A tyrosine on one helix of YtkD, a nucleoside triphosphatase from Bacillaceae, anchors one side of the site explored here, with charged residues nearby and a stretch of strands and loops beyond. The binder is a helical miniprotein of 64 residues. Every structure and every statement about binding below comes from prediction, not experiment.

Target sequence: MELFYDYLGSKVHFSFSSNEFNQEAKHVIVICYKEGQWLLTKHKKRGLEFPGGKLEEGECIEAAAKREVYEETGALIKELHWVAQYEVFEKNKSFCKAVYFAQIDQLIKKVDYLETDGPFFVTESQIEERRQEMFSYIMKDLVMDLCLKHVKEQLLSQNV

Starting binder: SSEIRSRFRDVMDALEDRIDEFGDVSDDLWDAFQQRMQRIAANISPDDDDIKAEYYQRFRDLLQ

Structure prediction before any mutation:
Amino acid sequence: MELFYDYLGSKVHFSFSSNEFNQEAKHVIVICYKEGQWLLTKHKKRGLEFPGGKLEEGECIEAAAKREVYEETGALIKELHWVAQYEVFEKNKSFCKAVYFAQIDQLIKKVDYLETDGPFFVTESQIEERRQEMFSYIMKDLVMDLCLKHVKEQLLSQNV
Amino acid sequence: SSEIRSRFRDVMDALEDRIDEFGDVSDDLWDAFQQRMQRIAANISPDDDDIKAEYYQRFRDLLQ
């Protein structure tokens, strides 16, 4: 369990274990990877970020992960791995987000990507510079630092 | 500069997303947000005053 404060000063509890939380995640973020590159989406307002969003009513989180990735990038997931969960506190309220890692099979070109302008691939050197203006604030916090480090060290390095 | 614009944009986008999640935010979070805006503003050059003015107007618009 990691404890820190986010960009707005809200308390965050973070864990690579889901059993440390009393509530289920209502949001998902999906770290997407294909053939040596990271797959982001071009959010029209926030900038470049990993796909994600809120669960729909009655939706399981893996279904939400697949749906959000497809909606925002057209990508089809080959493998999906749970990475972490975190809880953000606002006084007497809180919510949880889950982070997944997805290996991408193929992309389907779509006419409309809704809130995004579709897929955008970045290299390792480009994602190391994720504090640049083109990236959303979501890419720049400690959650993303922890999750990307974990994915690279525990999930990708095992198949070198 | 683009770095200063990015710092203001990140704070504003994060606040707007938090409001979308909870419908509103506490007075403590509003105060913390204002302090972050002030810290960003305190480190800018005169050449970036138009960026500051732009983002403070967005902040005022959120206050209604």

The binder's first helix lies across the target's Tyr137, Tyr7 and Leu8 and extends to Phe95, while its second helix approaches Leu8 and Glu90. Each trial makes substitutions in the parent, the best design so far, and is judged against it. Substituted residues always belong to the binder, and the partners they touch belong to the target.

## Trial 1: S2A, D10K, F22Y

The binder's Ser2 grazes the target's Glu133, Asp10 pairs with Lys140 beside Tyr7 and Tyr137, and Phe22 rests against Glu90, Lys93, Ser94 and Phe95. What happens with S2A, D10K and F22Y?

The set is expected to hurt badly, and no reliable complex emerges. A lysine facing the target's Lys140 would turn attraction into repulsion, though the other substitutions may contribute.

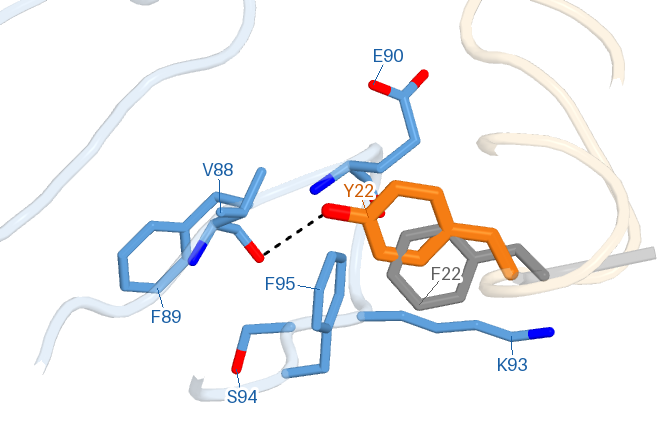
F22Y near the target's Glu90, Lys93 and Phe95, with the old side chain gray, the new one orange and target residues blue. Only one of the repeated predictions is pictured each time, with dashes for its possible hydrogen bonds; a bond that most other predictions lack is treated as absent in the text.

## Trial 2: D13N, E21A

Asp13 lies against the target's Tyr137, and Glu21 hydrogen-bonds to His27 while touching Phe95. How do D13N and E21A fare, each removing a negative charge?

The calculation strongly favors the pair, which becomes the parent. Asn13 keeps Tyr137, adds Arg46 and hydrogen-bonds to the backbone of Lys45, while Ala21 retains Phe95. The binder's Arg18 moves from Leu8 toward Glu90 and Phe95, and its Asp10 gains a hydrogen bond to Tyr7. The amide's hydrogen-bond donor, which aspartate lacks, may matter, but neither substitution is tested alone.

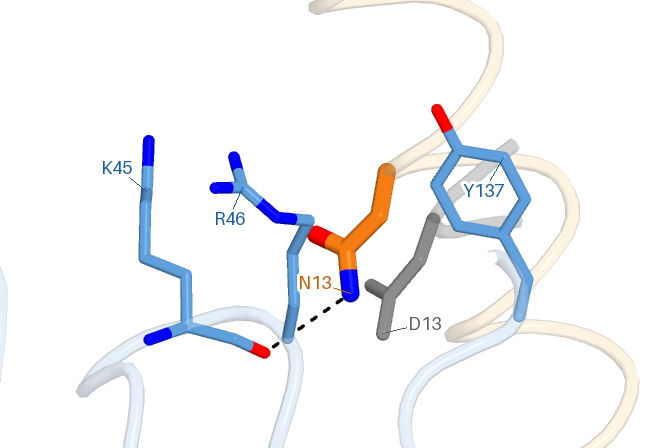
D13N beside the target's Lys45, Arg46 and Tyr137.

## Trial 3: A32I, F33Y

On the second helix, Ala32 and Phe33 only brush the target's Glu90. What does enlarging them through A32I and F33Y do?

It is computed to be very unfavorable. Tyr33 packs against Leu8, which Ile32 hardly reaches, and hydrogen bonds from the binder's Asp10 to Tyr7 and Arg36 to Ser10 disappear. The added bulk may disturb how the helices sit.

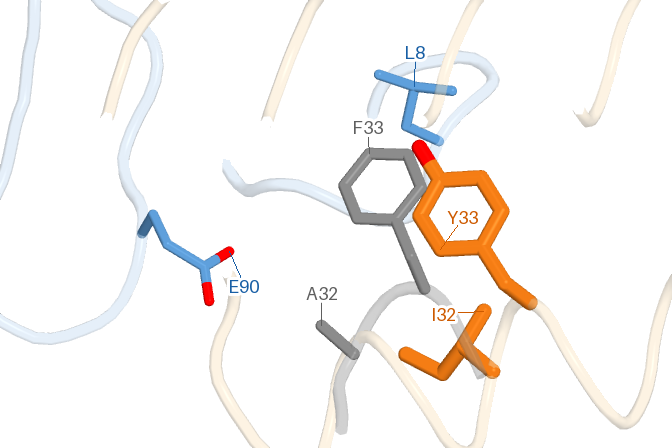
F33Y and A32I with the target's Leu8 and Glu90.

## Trial 4: S6Y, A14V

Ser6 touches the target's Glu133, and Ala14 touches Tyr137. Both are small, so how does the interface respond to S6Y and A14V?

The calculation disfavors them heavily. The new tyrosine stays on Glu133, and Val14 adds Tyr7 and Leu8. However, the binder's Asp10 loses its hydrogen bond to Tyr7 and Glu16 its salt bridge with Lys45, suggesting that the first helix shifts.

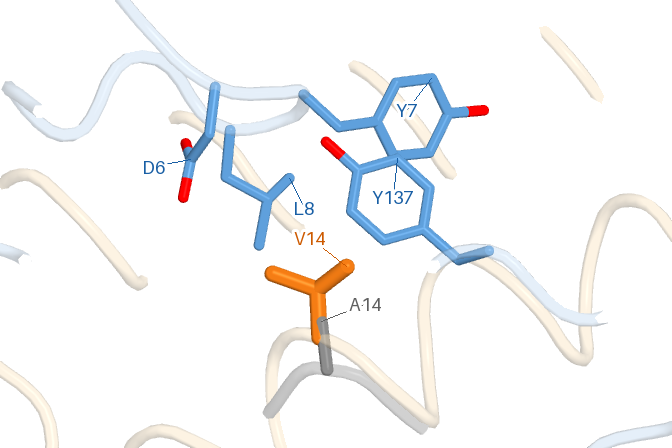
A14V among the target's Asp6, Tyr7, Leu8 and Tyr137.

## Trial 5: A14Y, L29S

Ala14 sits on the target's Tyr137 and Leu29 on Glu90. What follows when A14Y enlarges one and L29S shrinks the other?

This is expected to hurt considerably. Tyr14 hydrogen-bonds to Asp6 and spreads over Tyr7, Leu8 and Tyr137, and Ser29 hydrogen-bonds to Glu90. Yet the binder's Asp10 leaves Tyr7, perhaps displaced by the ring. New hydrogen bonds do not guarantee a better design.

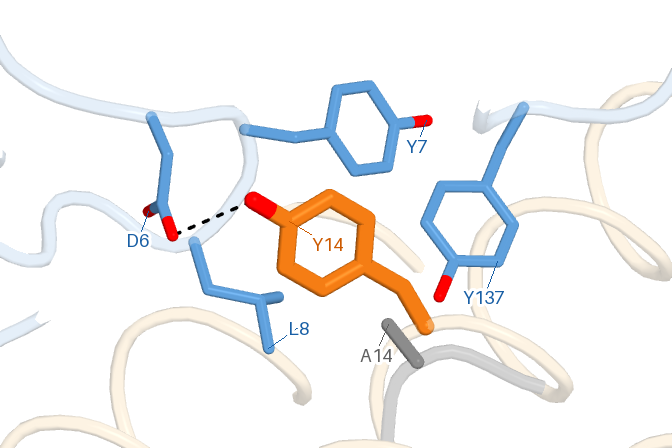
A14Y with the target's Asp6, Tyr7, Leu8 and Tyr137.

## Trial 6: R9Y, F22H, R36H

Arg9 hydrogen-bonds to the target's backbone at Glu133 and Phe135, and Phe22 lies against Phe95 and its neighbors. Arg36 bonds to Ser10 and the backbone of Leu8 and Gly9, and pairs with Glu90. Where do R9Y, F22H and R36H lead?

They are computed to be highly unfavorable, leaving no dependable placement of the binder. Neither new ring is likely to reproduce an arginine's reach and hydrogen bonding, though the cause cannot be isolated.

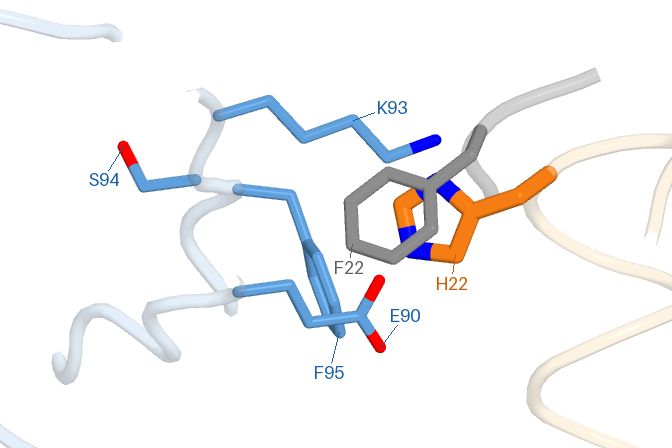
F22H near the target's Glu90, Lys93, Ser94 and Phe95.

## Trial 7: E3H, A14I, F22Y

Glu3 makes a backbone hydrogen bond with the target's Glu133, Ala14 meets Tyr137, and Phe22 occupies the patch around Phe95. What comes of E3H, A14I and F22Y?

The calculation disfavors the combination. His3 merely touches Glu133, while Tyr22 adds a hydrogen bond to the backbone of Val88. Ile14 reaches Tyr7 and Leu8, and the binder's Asp10 again loses Tyr7, hinting that position 14 is crowding it.

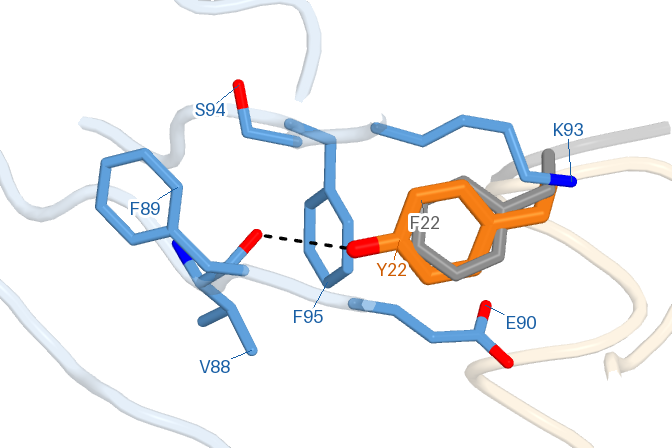
F22Y beside the target's Val88, Glu90 and Phe95.

## Trial 8: D10V, A32Q

Asp10 hydrogen-bonds to the target's Tyr7, touches Tyr137 and pairs with Lys140, while Ala32 skims Glu90. What is the effect of D10V and A32Q?

They are expected to hurt severely, and the binder finds no convincing position. Valine can supply neither the hydrogen bond nor the salt bridge, making it the likelier cause.

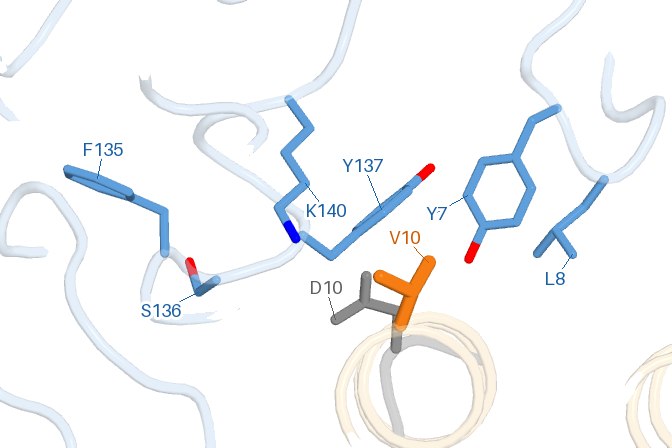
D10V with the target's Tyr7, Tyr137 and Lys140.

## Trial 9: F22Y, L29M, R36K

Phe22 and Leu29 both touch the target's Glu90, and Arg36 links it to Leu8, Gly9 and Ser10. F22Y, L29M and R36K are all conservative, so how much changes?

A great deal: the set is strongly disfavored by the calculation. Tyr22 again bonds to Val88's backbone and Met29 keeps Glu90, but Lys36 only touches Tyr7. Positive charge alone probably cannot replace arginine's broad array of hydrogen-bond donors.

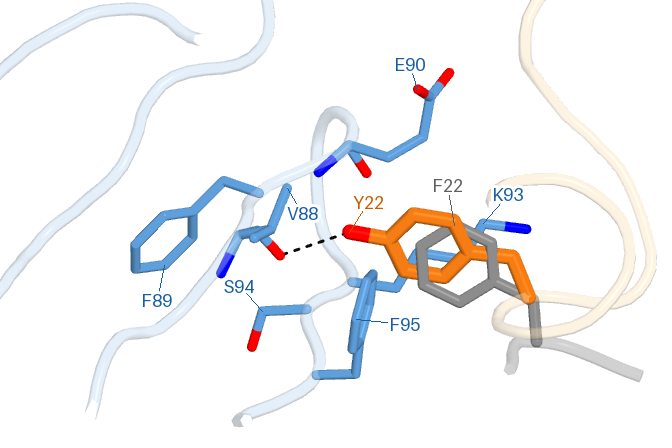
F22Y with the target's Val88, Lys93, Ser94 and Phe95.

## Trial 10: S6A, Q35E, D47E

Ser6 rests on the target's Glu133, whereas Gln35 and Asp47 have no lasting partner. What do S6A, Q35E and D47E bring?

The result is computed to be about neutral, and the parent stays. Ala6 still touches Glu133 and the new glutamates remain off the interface, so the serine hydroxyl appears dispensable.

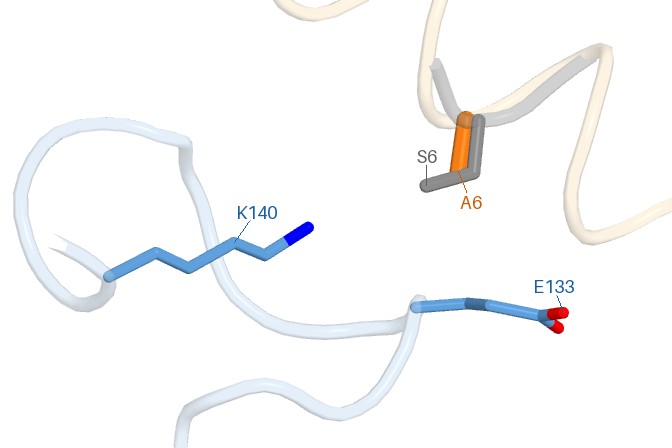
S6A near the target's Glu133 and Lys140.

## Trial 11: R9Y, D28N, L29K

Arg9 bonds to the target's backbone but sits near the like-charged Lys140. Asp28 pairs with Lys91, and Leu29 touches Glu90. How do R9Y, D28N and L29K balance out?

They are computed to be very unfavorable. Tyr9 and Asn28 make no stable contact, and Lys29 touches Glu90 without forming a salt bridge. The lost polar links seem to outweigh any relief from repulsion.

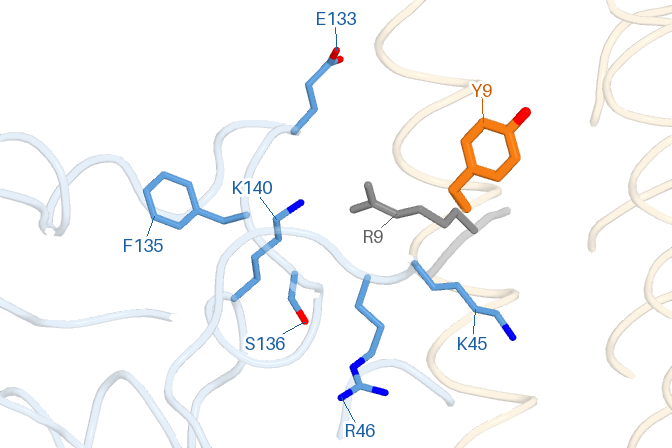
R9Y near the target's Glu133, Phe135 and Lys140.

## Trial 12: D10E, N13V, A32P

Asp10 engages the target's Tyr7, Tyr137 and Lys140, Asn13 bonds to Lys45's backbone, and Ala32 grazes Glu90. What do you expect from D10E, N13V and A32P?

The calculation disfavors them by a wide margin. Glu10 keeps Tyr7 and Lys140 but leaves Tyr137, and Val13 cannot make the backbone bond. Pro32 touches Lys91 and may distort its helix. Hydrogen bonds from the binder's first residues to Glu133 also vanish, so several causes are plausible.

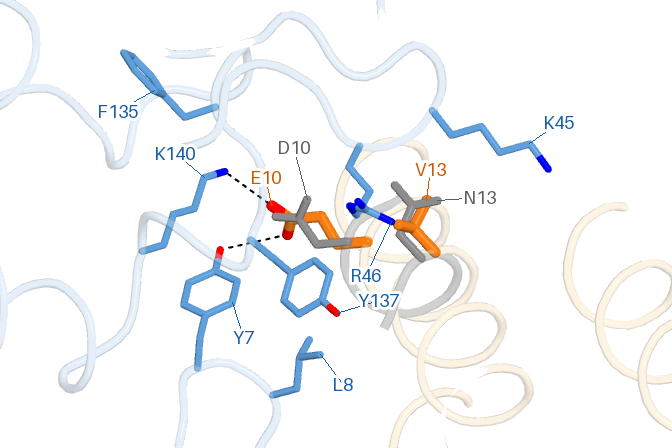
D10E and N13V with the target's Tyr7, Lys45, Tyr137 and Lys140.

## Trial 13: D10K, E16R

Asp10 and Glu16 form salt bridges with the target's Lys140 and Lys45, respectively. What happens when D10K and E16R reverse both charges?

The reversal is expected to hurt greatly, and no trustworthy complex forms. Both new side chains would face lysines, making repulsion a natural explanation.

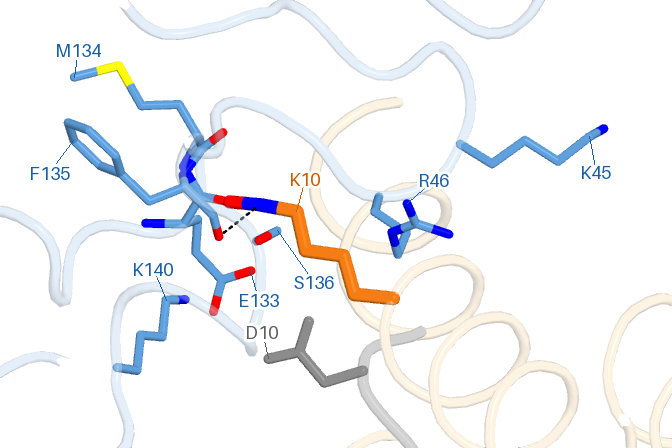
D10K with the target's Lys45, Arg46 and Lys140.

## Trial 14: A14Q, D24E, S26D

Ala14 touches the target's Tyr137. In the binder's loop, Asp24 pairs with Lys93 and Ser26 has no regular partner. How do A14Q, D24E and S26D compare with the parent?

They are favored by the calculation, and this design becomes the parent. Gln14 hydrogen-bonds to the target's Asp6 and Ser10 while packing against Leu8 and Tyr137. Glu24 and Asp26 both pair with Lys93, although the binder's Asp28 loses its salt bridge to Lys91. Unlike valine, isoleucine and tyrosine, glutamine stays clear of Tyr7, which may help, but the loop could equally account for the gain.

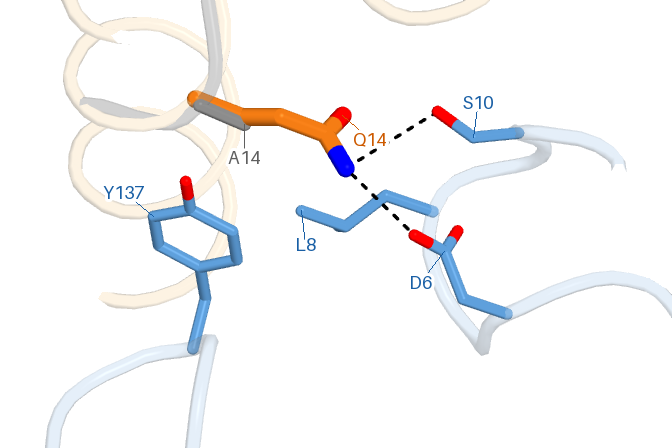
A14Q among the target's Asp6, Leu8, Ser10 and Tyr137.

## Trial 15: E16F, A21Y, R36L

Glu16 pairs with the target's Lys45, Ala21 touches Phe95, and Arg36 bonds to Leu8, Ser10 and Glu90. What do the more hydrophobic E16F, A21Y and R36L offer?

The trade is computed to be unfavorable. Tyr21 packs against His27 and Phe95, but Phe16 and Leu36 find no partner, and Gln14 loses its bond to the target's Ser10. The extra packing apparently fails to repay the lost polar contacts.

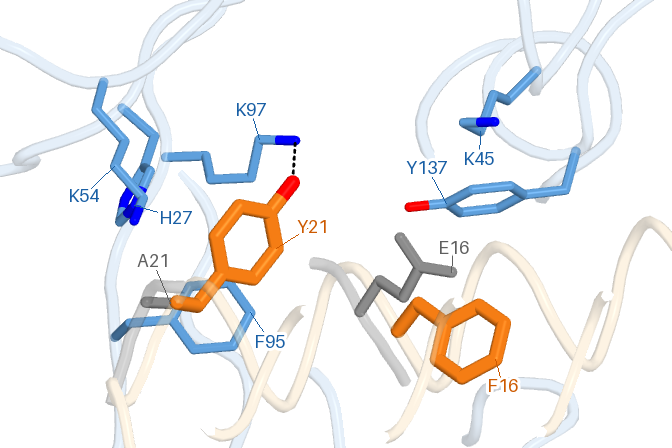
A21Y and E16F with the target's His27, Lys45 and Phe95.

## Trial 16: D26N, R36Y

Asp26 pairs with the target's Lys93, and Arg36 spans from Leu8 to Glu90. How does the design take D26N and R36Y?

The pair is expected to hurt substantially. Neither new residue holds a contact, and the binder's Asp10 stops packing against Tyr7 and Leu8. Histidine, lysine, leucine and tyrosine at position 36 all appear in disfavored designs, which points to the arginine, although it is never replaced alone.

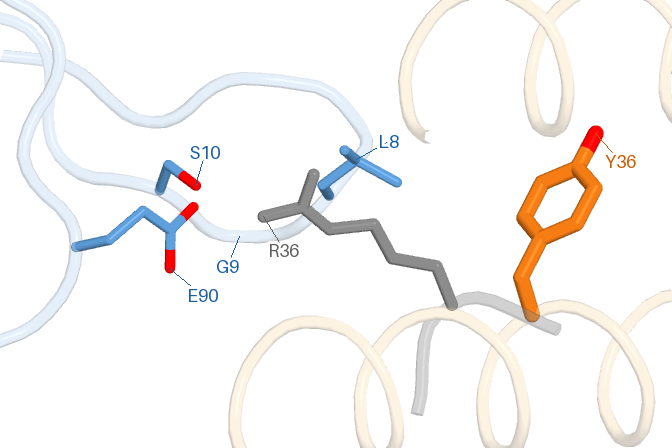
R36Y near the target's Leu8, Gly9, Ser10 and Glu90.

## Trial 17: V11N, Q14Y, A32H

Val11 brushes the target's Leu8, Gln14 bonds to Asp6 and Ser10, and Ala32 skims Glu90. What results from V11N, Q14Y and A32H?

The calculation sharply disfavors the set. Asn11 stays marginal, and His32 gains a hydrogen bond to Glu90. Tyr14 keeps Asp6 but gives up Ser10 and presses on Tyr7, while the binder's Glu3 and Arg9 lose bonds to Glu133. The ring may again be unsettling the first helix.

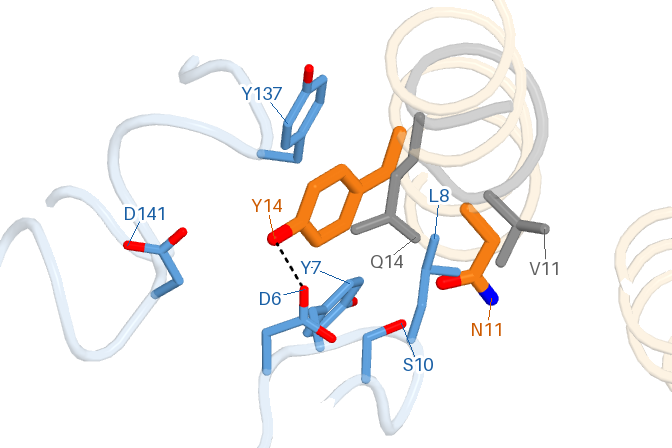
Q14Y and V11N with the target's Asp6, Tyr7, Leu8 and Ser10.

## Trial 18: N13Q, E16A, R39Y

Asn13 and Glu16 hold the target's Lys45 by its backbone and side chain, respectively, and Arg39 bonds to Leu8's backbone. What do N13Q, E16A and R39Y do?

They are expected to hurt. Gln13 still touches Arg46 and Tyr137 but misses the backbone bond, perhaps because it is too long. Ala16 and Tyr39 lose their partners, so any of these could contribute.

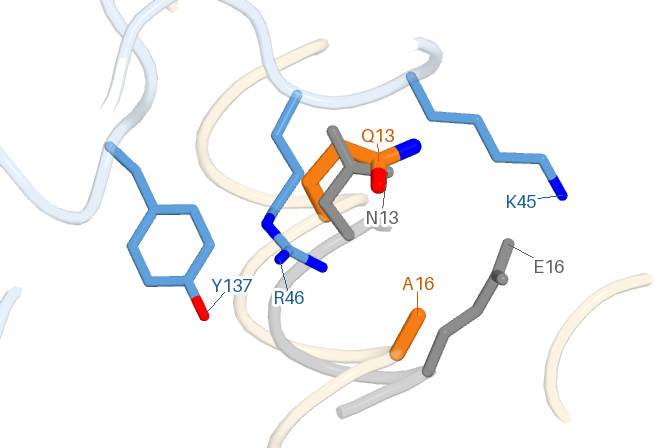
N13Q and E16A beside the target's Lys45, Arg46 and Tyr137.

## What the target wants

The best design comes from trial 14 and carries D13N, A14Q, E21A, D24E and S26D. It is predicted to be far better than the start, with a confidently modelled interface.

Final binder: SSEIRSRFRDVMNQLEDRIDAFGEVDDDLWDAFQQRMQRIAANISPDDDDIKAEYYQRFRDLLQ

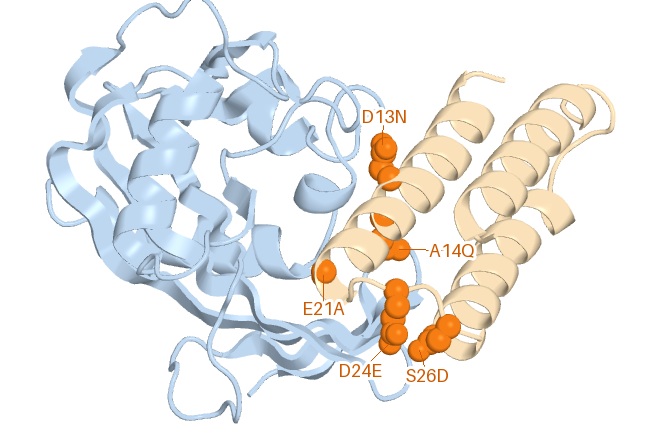
The final complex, with the target pale blue, the binder pale orange and side chains that differ from the start as orange spheres.

The predictions favor well-placed polar side chains around the target's Tyr7, Leu8 and Tyr137. On the binder's first helix, that means aspartate at 10 for Tyr7 and Lys140, asparagine at 13 for Lys45's backbone, and glutamine at 14 for Asp6 and Ser10. Acids at 16 and 17 meet Lys45 and Arg46, while arginines at 9 and 18 reach the backbone near Glu133 and the acids Asp6 and Glu90, respectively.

Farther along, the favored design places alanine at 21 and phenylalanine at 22 against Phe95, with acids at 24 and 26 facing Lys93. On the second helix, arginine at 36 ties Leu8, Ser10 and Glu90 together.

Because the substitutions come in groups, these preferences remain inferences. The predictions argue against positive charges facing the target's lysines, branched or aromatic residues at 14, larger residues or proline at 32, and replacing Arg36, even with lysine.